# A Nanobody Facing an Acidic Helical Surface

The target is a NifU family protein from a Deltaproteobacteria bacterium, possibly one domain of it: MEAVQEILDDMVRPALQGDGGDITLLRIEGPDVYVRLVGACSTCPSSIMTMKMGVEALLREEFPQMRELIQVD

The binder is a nanobody, a single antibody domain that reaches out with three loops, CDR1 to CDR3: QVQLVESGGGLVQAGGSLRLSCAASGFTFSEFTSYWYRQAPGKEREWVAAISSRGGRTRYADSVKGRFTISRDNAKNTVYLQMNSLKPEDTAVYYCNVKYMESPRLILRYWGQGTQVTVSA

Co-folded model of the target and the binder:
């Protein structure tokens, strides 16, 4: 939990906030990480999916035991 | 031209100390999170320490906590690893790594060439 939050705060949130989005860590259940992703770019219709895929790739690199990043509305 | 150059490795007796340096050039070092990794012969590369881009947050592998200290000087484009109370199991090639998420689609990663650390019993 704490290590995932630190990676999100240090590397991910600055990148997302620069584009008008954000990410919130909701919980970790076993190998799965639950987040809320917010995109603000109306000209980027796939922005949430792109953000999820990019964040998931980084988190898997940092935490190889992670199975899935799950977006929750 | 992006470059990371490690230095400070060498041979040291158990209980000794070494300070590794990683000098960066060709990119905006102050925006990157910096890492030290190591790889012993026949083993997979393992993470050792990390420091946030501005230096306010550090993380360590359990095997090195209390013995190693990561730090950075953004004015000199350099990240350091102070290694104290060295043990033979710390013997490895130590690698400097930096990462920056430019966008969700683009994560920049640069690696140095490594510096050998050998700790004799």
């Amino acid at each position: 939990m704490e290590a995932v939050q630190e990676i999100l705060d240090d590397m991910v949130r600055p990148a997302l906030q620069g584009d008008g989005g954000d990410i919130t860590l909701l919980r970790i259940e076993g190998p799965d990480v639950y987040v809320r992703l917010v995109g603000a770019c109306s000209t980027c219709p796939s922005s949430i999916m792109t953000m999820k895929m990019g964040v998931e790739a980084l988190l898997r690199e940092e935490f190889p035991q992670m199975r899935e990043l799950i977006q929750v509305d | 031209q992006v470059q990371l150059v490690e230095s400070g490795g060498g041979l040291v007796q158990a209980g000794g100390s070494l300070r590794l340096s990683c000098a960066a050039s060709g990119f905006t070092f102050s925006e990157f999170t910096s890492y030290w990794y190591r790889q012993a012969p026949g083993k997979e590369r393992e993470w050792v320490a990390a420091i946030s881009s501005r230096g306010g947050r550090t993380r360590y592998a359990d095997s090195v906590k209390g013995r190693f200290t990561i730090s950075r000087d953004n004015a000199k484009n350099t990240v350091y690893l102070q290694m104290n109370s060295l043990k033979p199991e710390d013997t490895a090639v130590y690698y400097c790594n930096v990462k920056y998420m430019e966008s969700p689609r683009l994560i920049l990663r640069y690696w140095g060439q490594g510096t050998q650390v050998t700790v004799s019993a």

Both chains are numbered sequentially as shown. Every structure and outcome here is computed; nothing has been measured at the bench.

Look first at the site. The target offers helices that mix acids (Glu6, Asp10, Glu61, Glu62) with greasy residues (Met11, Val12, Leu16, Met51, Leu58). In the starting model, the binder's Arg59 and Lys99 pair with the acids, while its Met101 and Ile107 cover greasy ground. Each variant below is built on the current lead, the best design so far.

## 1. Thr33 and Tyr100

T33F + Y100H changes two loops at once. In CDR1, the binder's Thr33 hydrogen-bonds to the target's Asp10 and rests against Met11. In CDR3, Tyr100 only grazes Met11. What is the pair likely to do to binding?

Result: Likely diminish it, and by a large predicted margin; the starting design remains the current lead. The model finds no dependable placement for the variant, so there are no new contacts to read. Phenylalanine is bulkier than threonine and has no hydroxyl to offer Asp10, which may contribute, but the two substitutions cannot be separated.

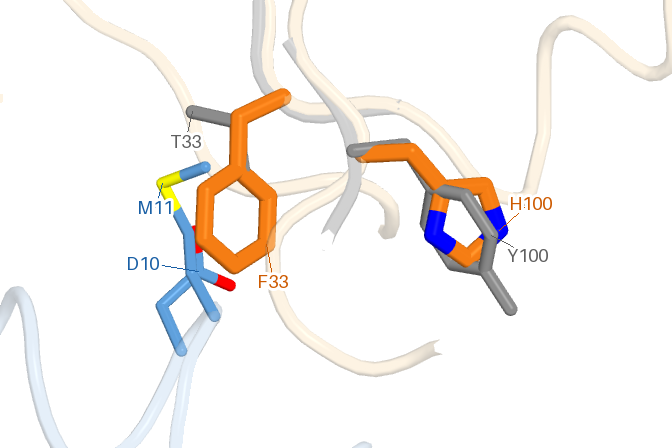
T33F and Y100H laid onto the earlier design's pose, old side chains gray and new ones orange, with the target's Asp10 and Met11 in blue. Dashes in these pictures mark polar contacts in a single prediction; a bond that most other predictions lack is treated as absent in the text.

## 2. Glu102

E102V swaps an acid for a small greasy residue in CDR3. The binder's Glu102 merely brushes the target's Ala15. Would this variant bind the target less well than the current lead?

Result: No, it is predicted to bind about as well, and the lead stays unchanged. Val102 brushes Ala15 just as lightly. A side chain with so little contact probably has little to lose, charged or not.

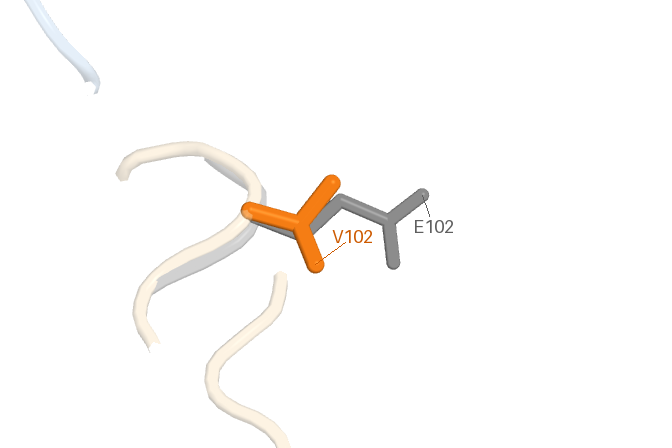
E102V in close-up, with no target residue near enough to be drawn.

## 3. Tyr35 and Tyr100

Y35A + Y100V removes two aromatic rings. Tyr35, in CDR1, hydrogen-bonds to the target's Glu62 and lies against it; Tyr100, in CDR3, grazes Met11. If this variant were made, would it lose grip on the target?

Result: Yes, its grip is expected to loosen greatly, so the lead is kept. Again the model settles on no reliable pose. Alanine is too short and nonpolar to replace tyrosine's bond to Glu62, a plausible part of the loss, though Y100V may share the blame.

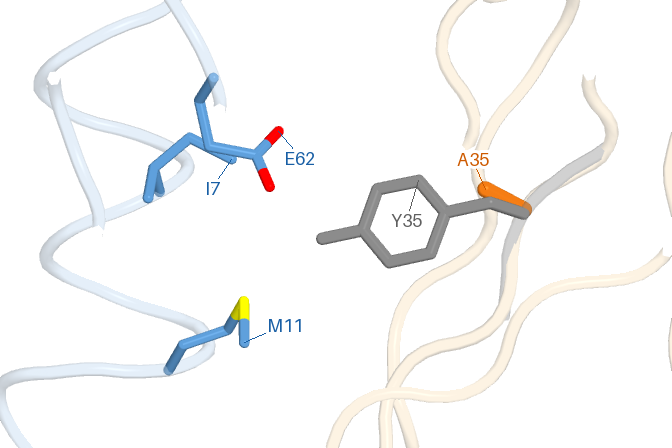
Y35A and Y100V laid onto the earlier design's pose, with the target's Ile7, Met11 and Glu62.

## 4. Pro104 and Ile107

P104A + I107K alters the greasy side of CDR3. The binder's Pro104 rests on the target's Leu16 and Met51, and Ile107 rests on Leu58. What is this pair likely to do to binding?

Result: Likely diminish it, with a large predicted drop; the lead does not change. No trustworthy pose emerges. Lysine puts a charge where isoleucine met a greasy leucine, which may be costly, but this variant alone cannot say which substitution matters.

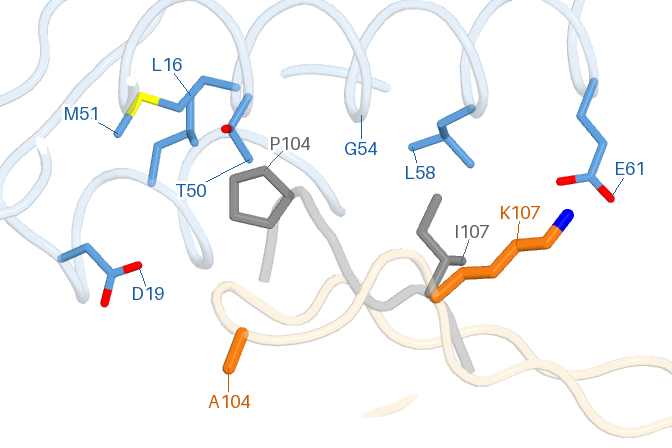
P104A and I107K laid onto the earlier design's pose, with the target's Leu16, Asp19, Thr50, Met51, Gly54, Leu58 and Glu61.

## 5. Tyr35 to arginine

Y35R returns to CDR1, this time alone. Tyr35 still hydrogen-bonds to the target's Glu62 and lies against it. Would a variant with a positive charge here bind less well than the current lead?

Result: No, about as well, by prediction, and the lead stays as it is. Arg35 forms a salt bridge with Glu62. One favorable interaction seems to stand in for another, with no net gain.

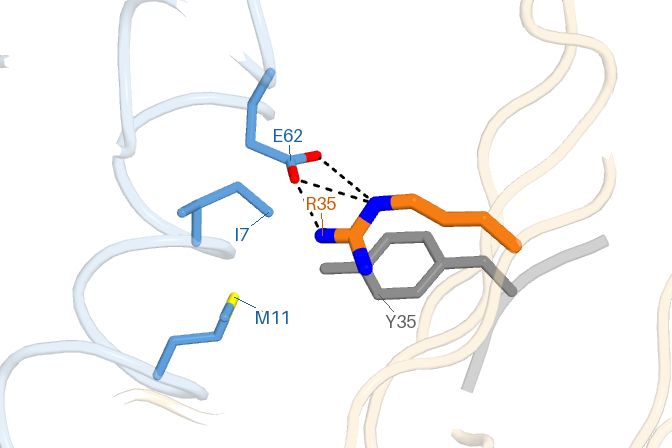
Y35R in close-up, with the target's Ile7, Met11 and Glu62.

## 6. Arg59 and Arg105

R59G + R105N removes two positive charges. In CDR2, the binder's Arg59 forms salt bridges with the target's Glu6 and Glu62 and lies along Glu6 and Ile7. In CDR3, Arg105 rests on Thr50. If this variant were made, would its grip weaken?

Result: Yes, its grip is predicted to loosen greatly, and the lead holds its place. The pose is not dependable. Glycine has no side chain with which to answer the two acids, a likely cost, although R105N is changed alongside it.

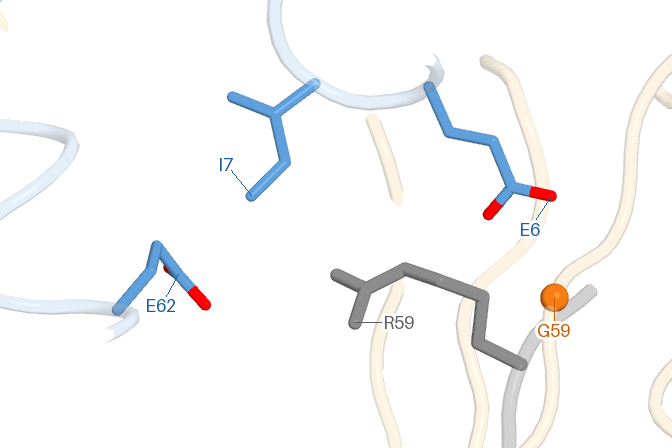
R59G in close-up, with the target's Glu6, Ile7 and Glu62.

## 7. Gly55 and Arg57

G55R + R57Y moves a positive charge within CDR2. Gly55 has no steady contact with the target, while Arg57 lies against Glu6. What is the exchange likely to do to binding?

Result: Likely enhance it; this variant is predicted to be better and becomes the current lead. Arg55 forms a salt bridge with the target's Glu6, and Tyr57 still lies against that residue. Nearby, the binder's Ser52 now hydrogen-bonds to Glu6, and Arg54 gains a backbone hydrogen bond to Asp10. Placing arginine within reach of an acid while an aromatic ring keeps the old contact probably helps, but the two effects are not isolated.

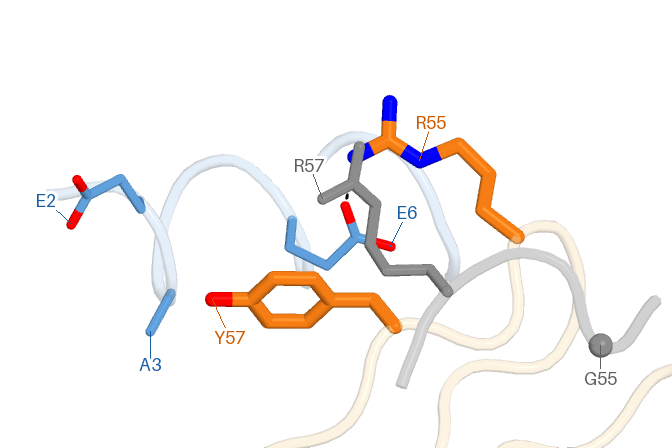
R57Y and G55R in close-up, with the target's Glu2, Ala3 and Glu6.

## 8. Ser52 to phenylalanine

S52F puts a large ring in CDR2. Ser52 hydrogen-bonds to the target's Glu6 and touches Asp10. Would the variant bind less well than the current lead?

Result: Yes, less well, according to the model, so the lead is retained. Phe52 covers Glu6, Ile7 and Asp10, yet the hydrogen bond is gone, and the binder's Arg59 loses its salt bridge with Glu62. More surface does not seem to repay the lost polar bonds beside these acids.

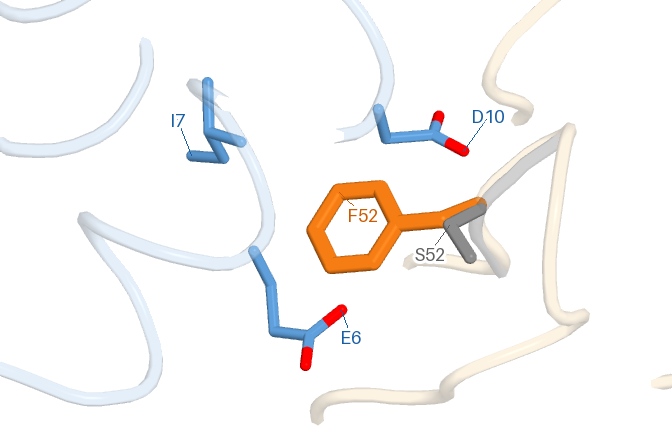
S52F in close-up, with the target's Glu6, Ile7 and Asp10.

## 9. Glu102 and Arg105

E102P + R105T changes two CDR3 positions. Glu102 grazes the target's Ala15; Arg105 rests on Thr50. If the variant were made, would it lose grip?

Result: Yes, its grip is expected to loosen, and the lead carries on. Both new residues keep their predecessors' contacts, and the binder's Pro104 even gains Ala15 and Asp19. The contacts therefore do not explain the loss. Proline's stiffness or the missing arginine charge could matter, but neither is isolated.

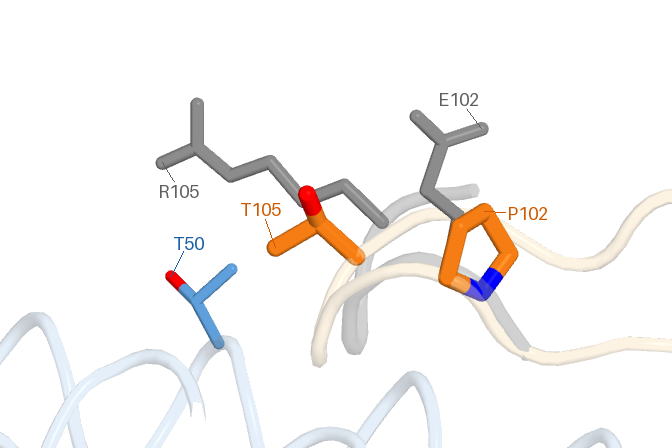
R105T and E102P in close-up, with the target's Thr50.

## 10. Pro104 to alanine

P104A is now tried by itself. The binder's Pro104, in CDR3, sits on the target's Leu16 and Met51. What is trimming it likely to do to binding?

Result: Likely enhance it; the variant is predicted to be better and becomes the current lead. Ala104 shifts to Thr50 and Met51, and the binder's Arg59 gains contact with Phe63. The smaller, less rigid residue may let the loop settle more comfortably. In hindsight, I107K looks the likelier culprit in the earlier pair, though the background has changed since.

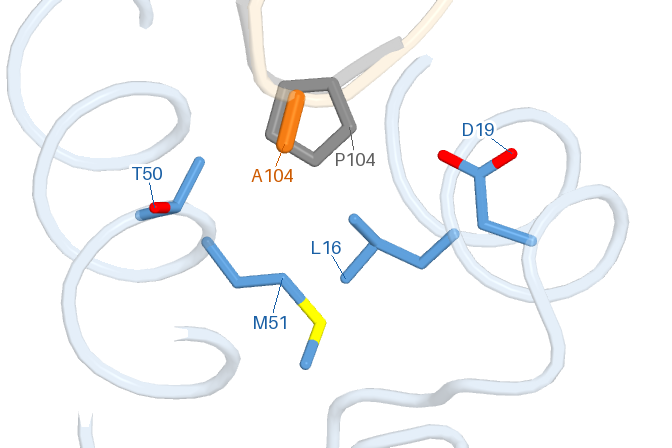
P104A in close-up, with the target's Leu16, Asp19, Thr50 and Met51.

## 11. Thr33 and Tyr57

T33N + Y57H joins CDR1 and CDR2. Thr33 hydrogen-bonds to the target's Asp10 and touches Met11; Tyr57 lies against Glu2 and Glu6. Would this variant bind less well than the current lead?

Result: Yes, less well, the model predicts, and the lead is unchanged. Asn33 keeps both of threonine's contacts. His57 gains a hydrogen bond to Glu6 but loses Glu2, while the binder's Arg55 loses its salt bridge with Glu6. That lost charge pairing may outweigh the new bond, but the pair leaves the cause open.

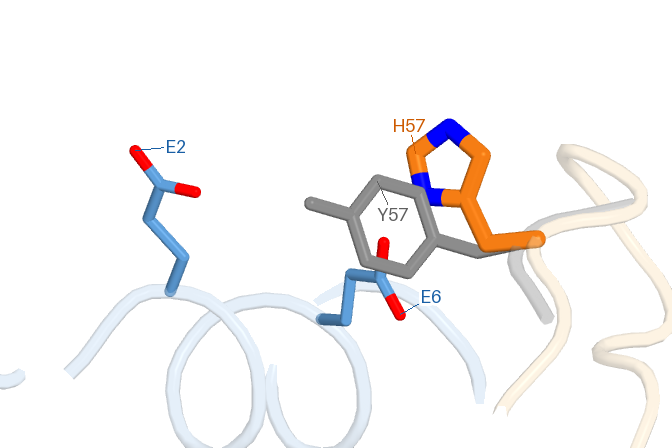
Y57H in close-up, with the target's Glu2 and Glu6.

## 12. Thr33 to asparagine

T33N now stands alone in CDR1, replacing the threonine that bonds to the target's Asp10 and touches Met11. If it were made, would the variant lose grip on the target?

Result: Yes, its predicted grip loosens, so the lead stays. Asn33 still touches Met11 but no longer bonds to Asp10. The binder's Ser52 turns from Glu6 to Asp10, and Ser53 loses its bond to Asp10. Asparagine also lacks threonine's methyl group, which may suit the spot beside Met11 better. T33N is thus unfavorable even without Y57H.

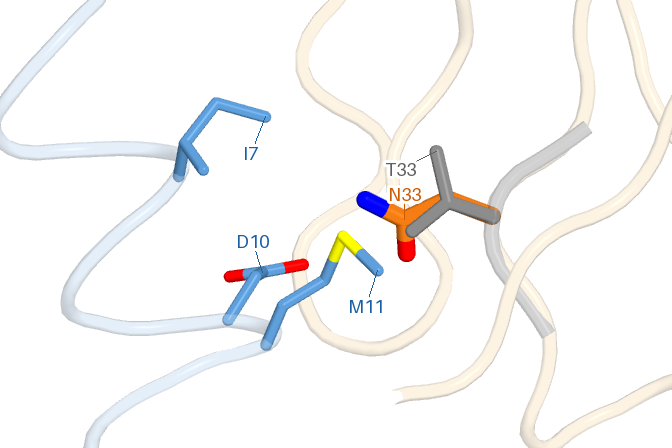
T33N in close-up, with the target's Ile7, Asp10 and Met11.

## 13. Ser52 and Gly56

S52T + G56D makes two small changes in CDR2. Ser52 hydrogen-bonds to the target's Glu6 and touches Asp10; Gly56 has no steady contact. What is this pair likely to do to binding?

Result: Likely enhance it; the prediction improves, and this variant becomes the current lead. Thr52 bonds to Asp10 and touches it, while Asp56 still meets nothing steadily. The binder's Arg59 gains a hydrogen bond to the backbone of Glu62. Threonine keeps serine's hydroxyl and adds only a methyl, which may be why it is tolerated where phenylalanine is not, but G56D's share is unknown.

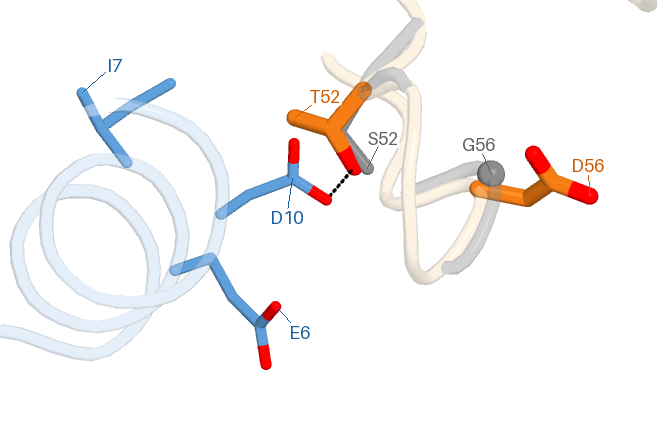
S52T and G56D in close-up, with the target's Glu6, Ile7 and Asp10.

## 14. Ser103

S103G trims a CDR3 residue that only skims the target's Ala15 and Asp19. Would the variant bind less well than the current lead?

Result: Yes, far less well, by prediction, and the lead is kept. Gly103 skims the same two residues. Elsewhere, the binder's Thr52 and Arg55 lose hydrogen bonds to Asp10, while Thr33 gains one. These shifts hardly account for so large a drop; glycine's added flexibility in the loop is one possible reason.

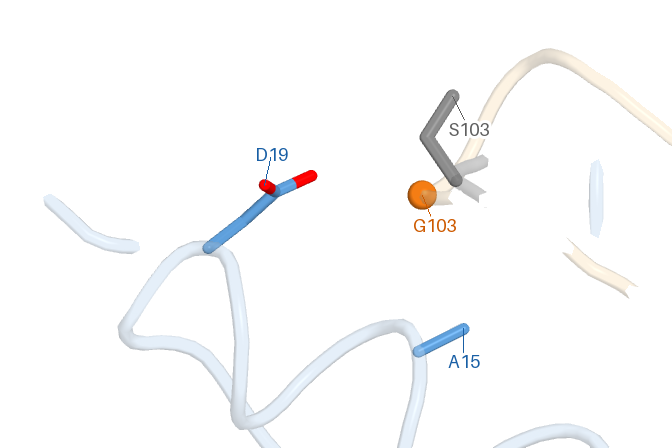
S103G in close-up, with the target's Ala15 and Asp19.

## 15. Arg59 to lysine

R59K keeps the positive charge in CDR2. Arg59 forms a salt bridge with the target's Glu62 and hydrogen-bonds to that residue's backbone. If lysine took its place, would the variant lose grip?

Result: Yes, its grip is predicted to loosen greatly, leaving the lead in place. Lys59 only skims Ala3, and both links to Glu62 vanish. Charge alone is apparently not enough: arginine's larger, multiply bonding head group seems to be needed.

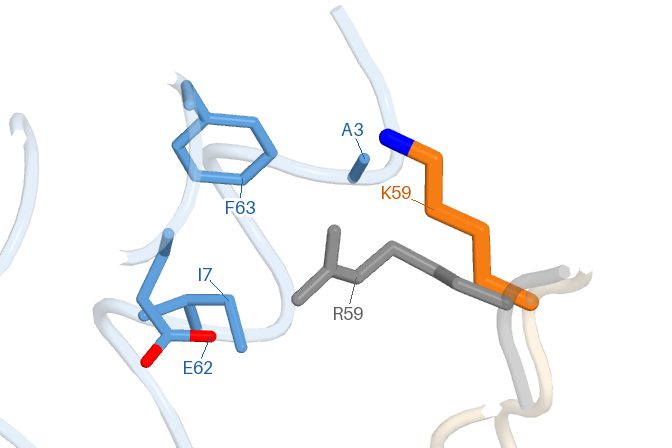
R59K in close-up, with the target's Ala3, Ile7, Glu62 and Phe63.

## 16. Tyr35 to histidine

Y35H exchanges one ring for a smaller one in CDR1. Tyr35 hydrogen-bonds to the target's Glu62 and lies against it. What is the substitution likely to do to binding?

Result: Likely enhance it; the variant is predicted to be better and becomes the current lead. His35 keeps both interactions with Glu62. The binder's Thr33 leaves Met11 to touch Ile7 and Glu62, and also bonds to Glu62. A smaller polar ring may make room for this shared hold, while Thr52 gives up its contacts with Asp10.

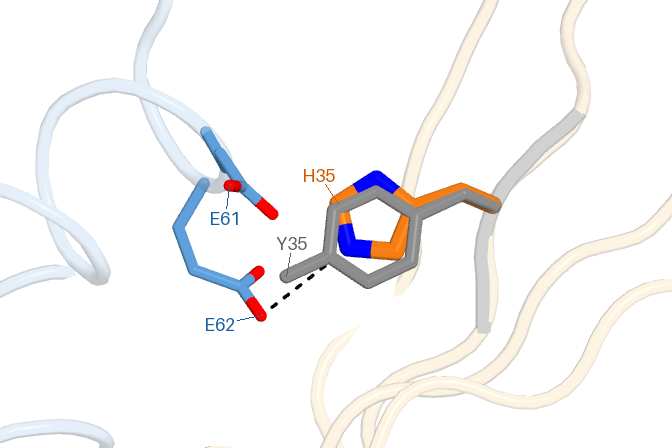
Y35H with the old binder laid onto the new pose, and the target's Glu61 and Glu62.

## 17. Arg55 and Tyr100

R55L + Y100R removes a charge from CDR2 and adds one to CDR3. Arg55 forms salt bridges with the target's Glu6 and Asp10; Tyr100 rests on Met11. Would the variant bind less well than the current lead?

Result: Yes, far less well, the model predicts, and the lead stands. Leu55 just skims Asp10, and Arg100 finds no steady partner. Leucine cannot pair with acids, and arginine is a poor substitute for a ring beside methionine. Either loss could matter; the pair does not divide the blame.

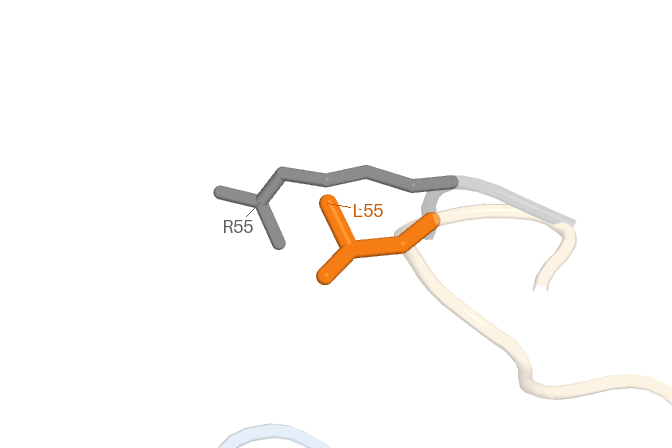
R55L with the old binder laid onto the new pose, and no target residue near enough to be drawn.

## The design that emerges

The overall best is the Y35H variant, which also carries S52T, G55R, G56D, R57Y and P104A. It is predicted to bind far better than the starting design: QVQLVESGGGLVQAGGSLRLSCAASGFTFSEFTSHWYRQAPGKEREWVAAITSRRDYTRYADSVKGRFTISRDNAKNTVYLQMNSLKPEDTAVYYCNVKYMESARLILRYWGQGTQVTVSA

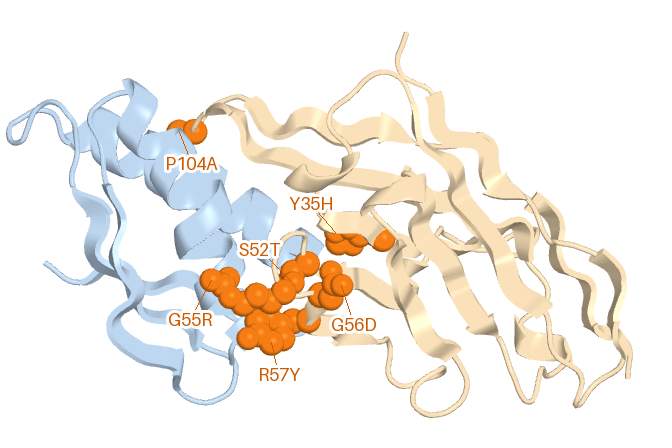
The whole final complex, target pale blue and binder pale orange, with the side chains that differ from the start as orange spheres.

## What this target wants from a binder

The predictions favor matching the target's acids with well-placed polar and positive side chains. Arginine at 59 is the clearest case: it holds Glu62, and even lysine fails there. Arginine at 55 reaches Glu6 and Asp10, though it was only ever changed alongside another residue. Lys99 and Arg109, never varied, pair with Glu61.

Position 35 favors a side chain that can engage Glu62; histidine does best, arginine merely matches tyrosine, and alanine appears only in a failing pair. Positions 33 and 52 favor threonine, small with a hydroxyl, although the gain at 52 came together with G56D. Tyrosine at 57 lies against Glu2, Ala3 and Glu6.

In CDR3, the greasy patch calls for greasy residues: Met101 among Met11, Val12, Ala15, Val55 and Leu58, and Ile107 on Ala57 and Leu58. Alanine suits 104, and tyrosine at 100 rests on Met11, though its replacements were tested only in pairs.

What should be avoided? The predictions warn against a bulky ring at 52, asparagine at 33 and glycine at 103, and, less certainly, against a charge at 107 or the loss of arginine at 105. Position 102 tolerates valine, but its pairing with proline leaves that residue in doubt.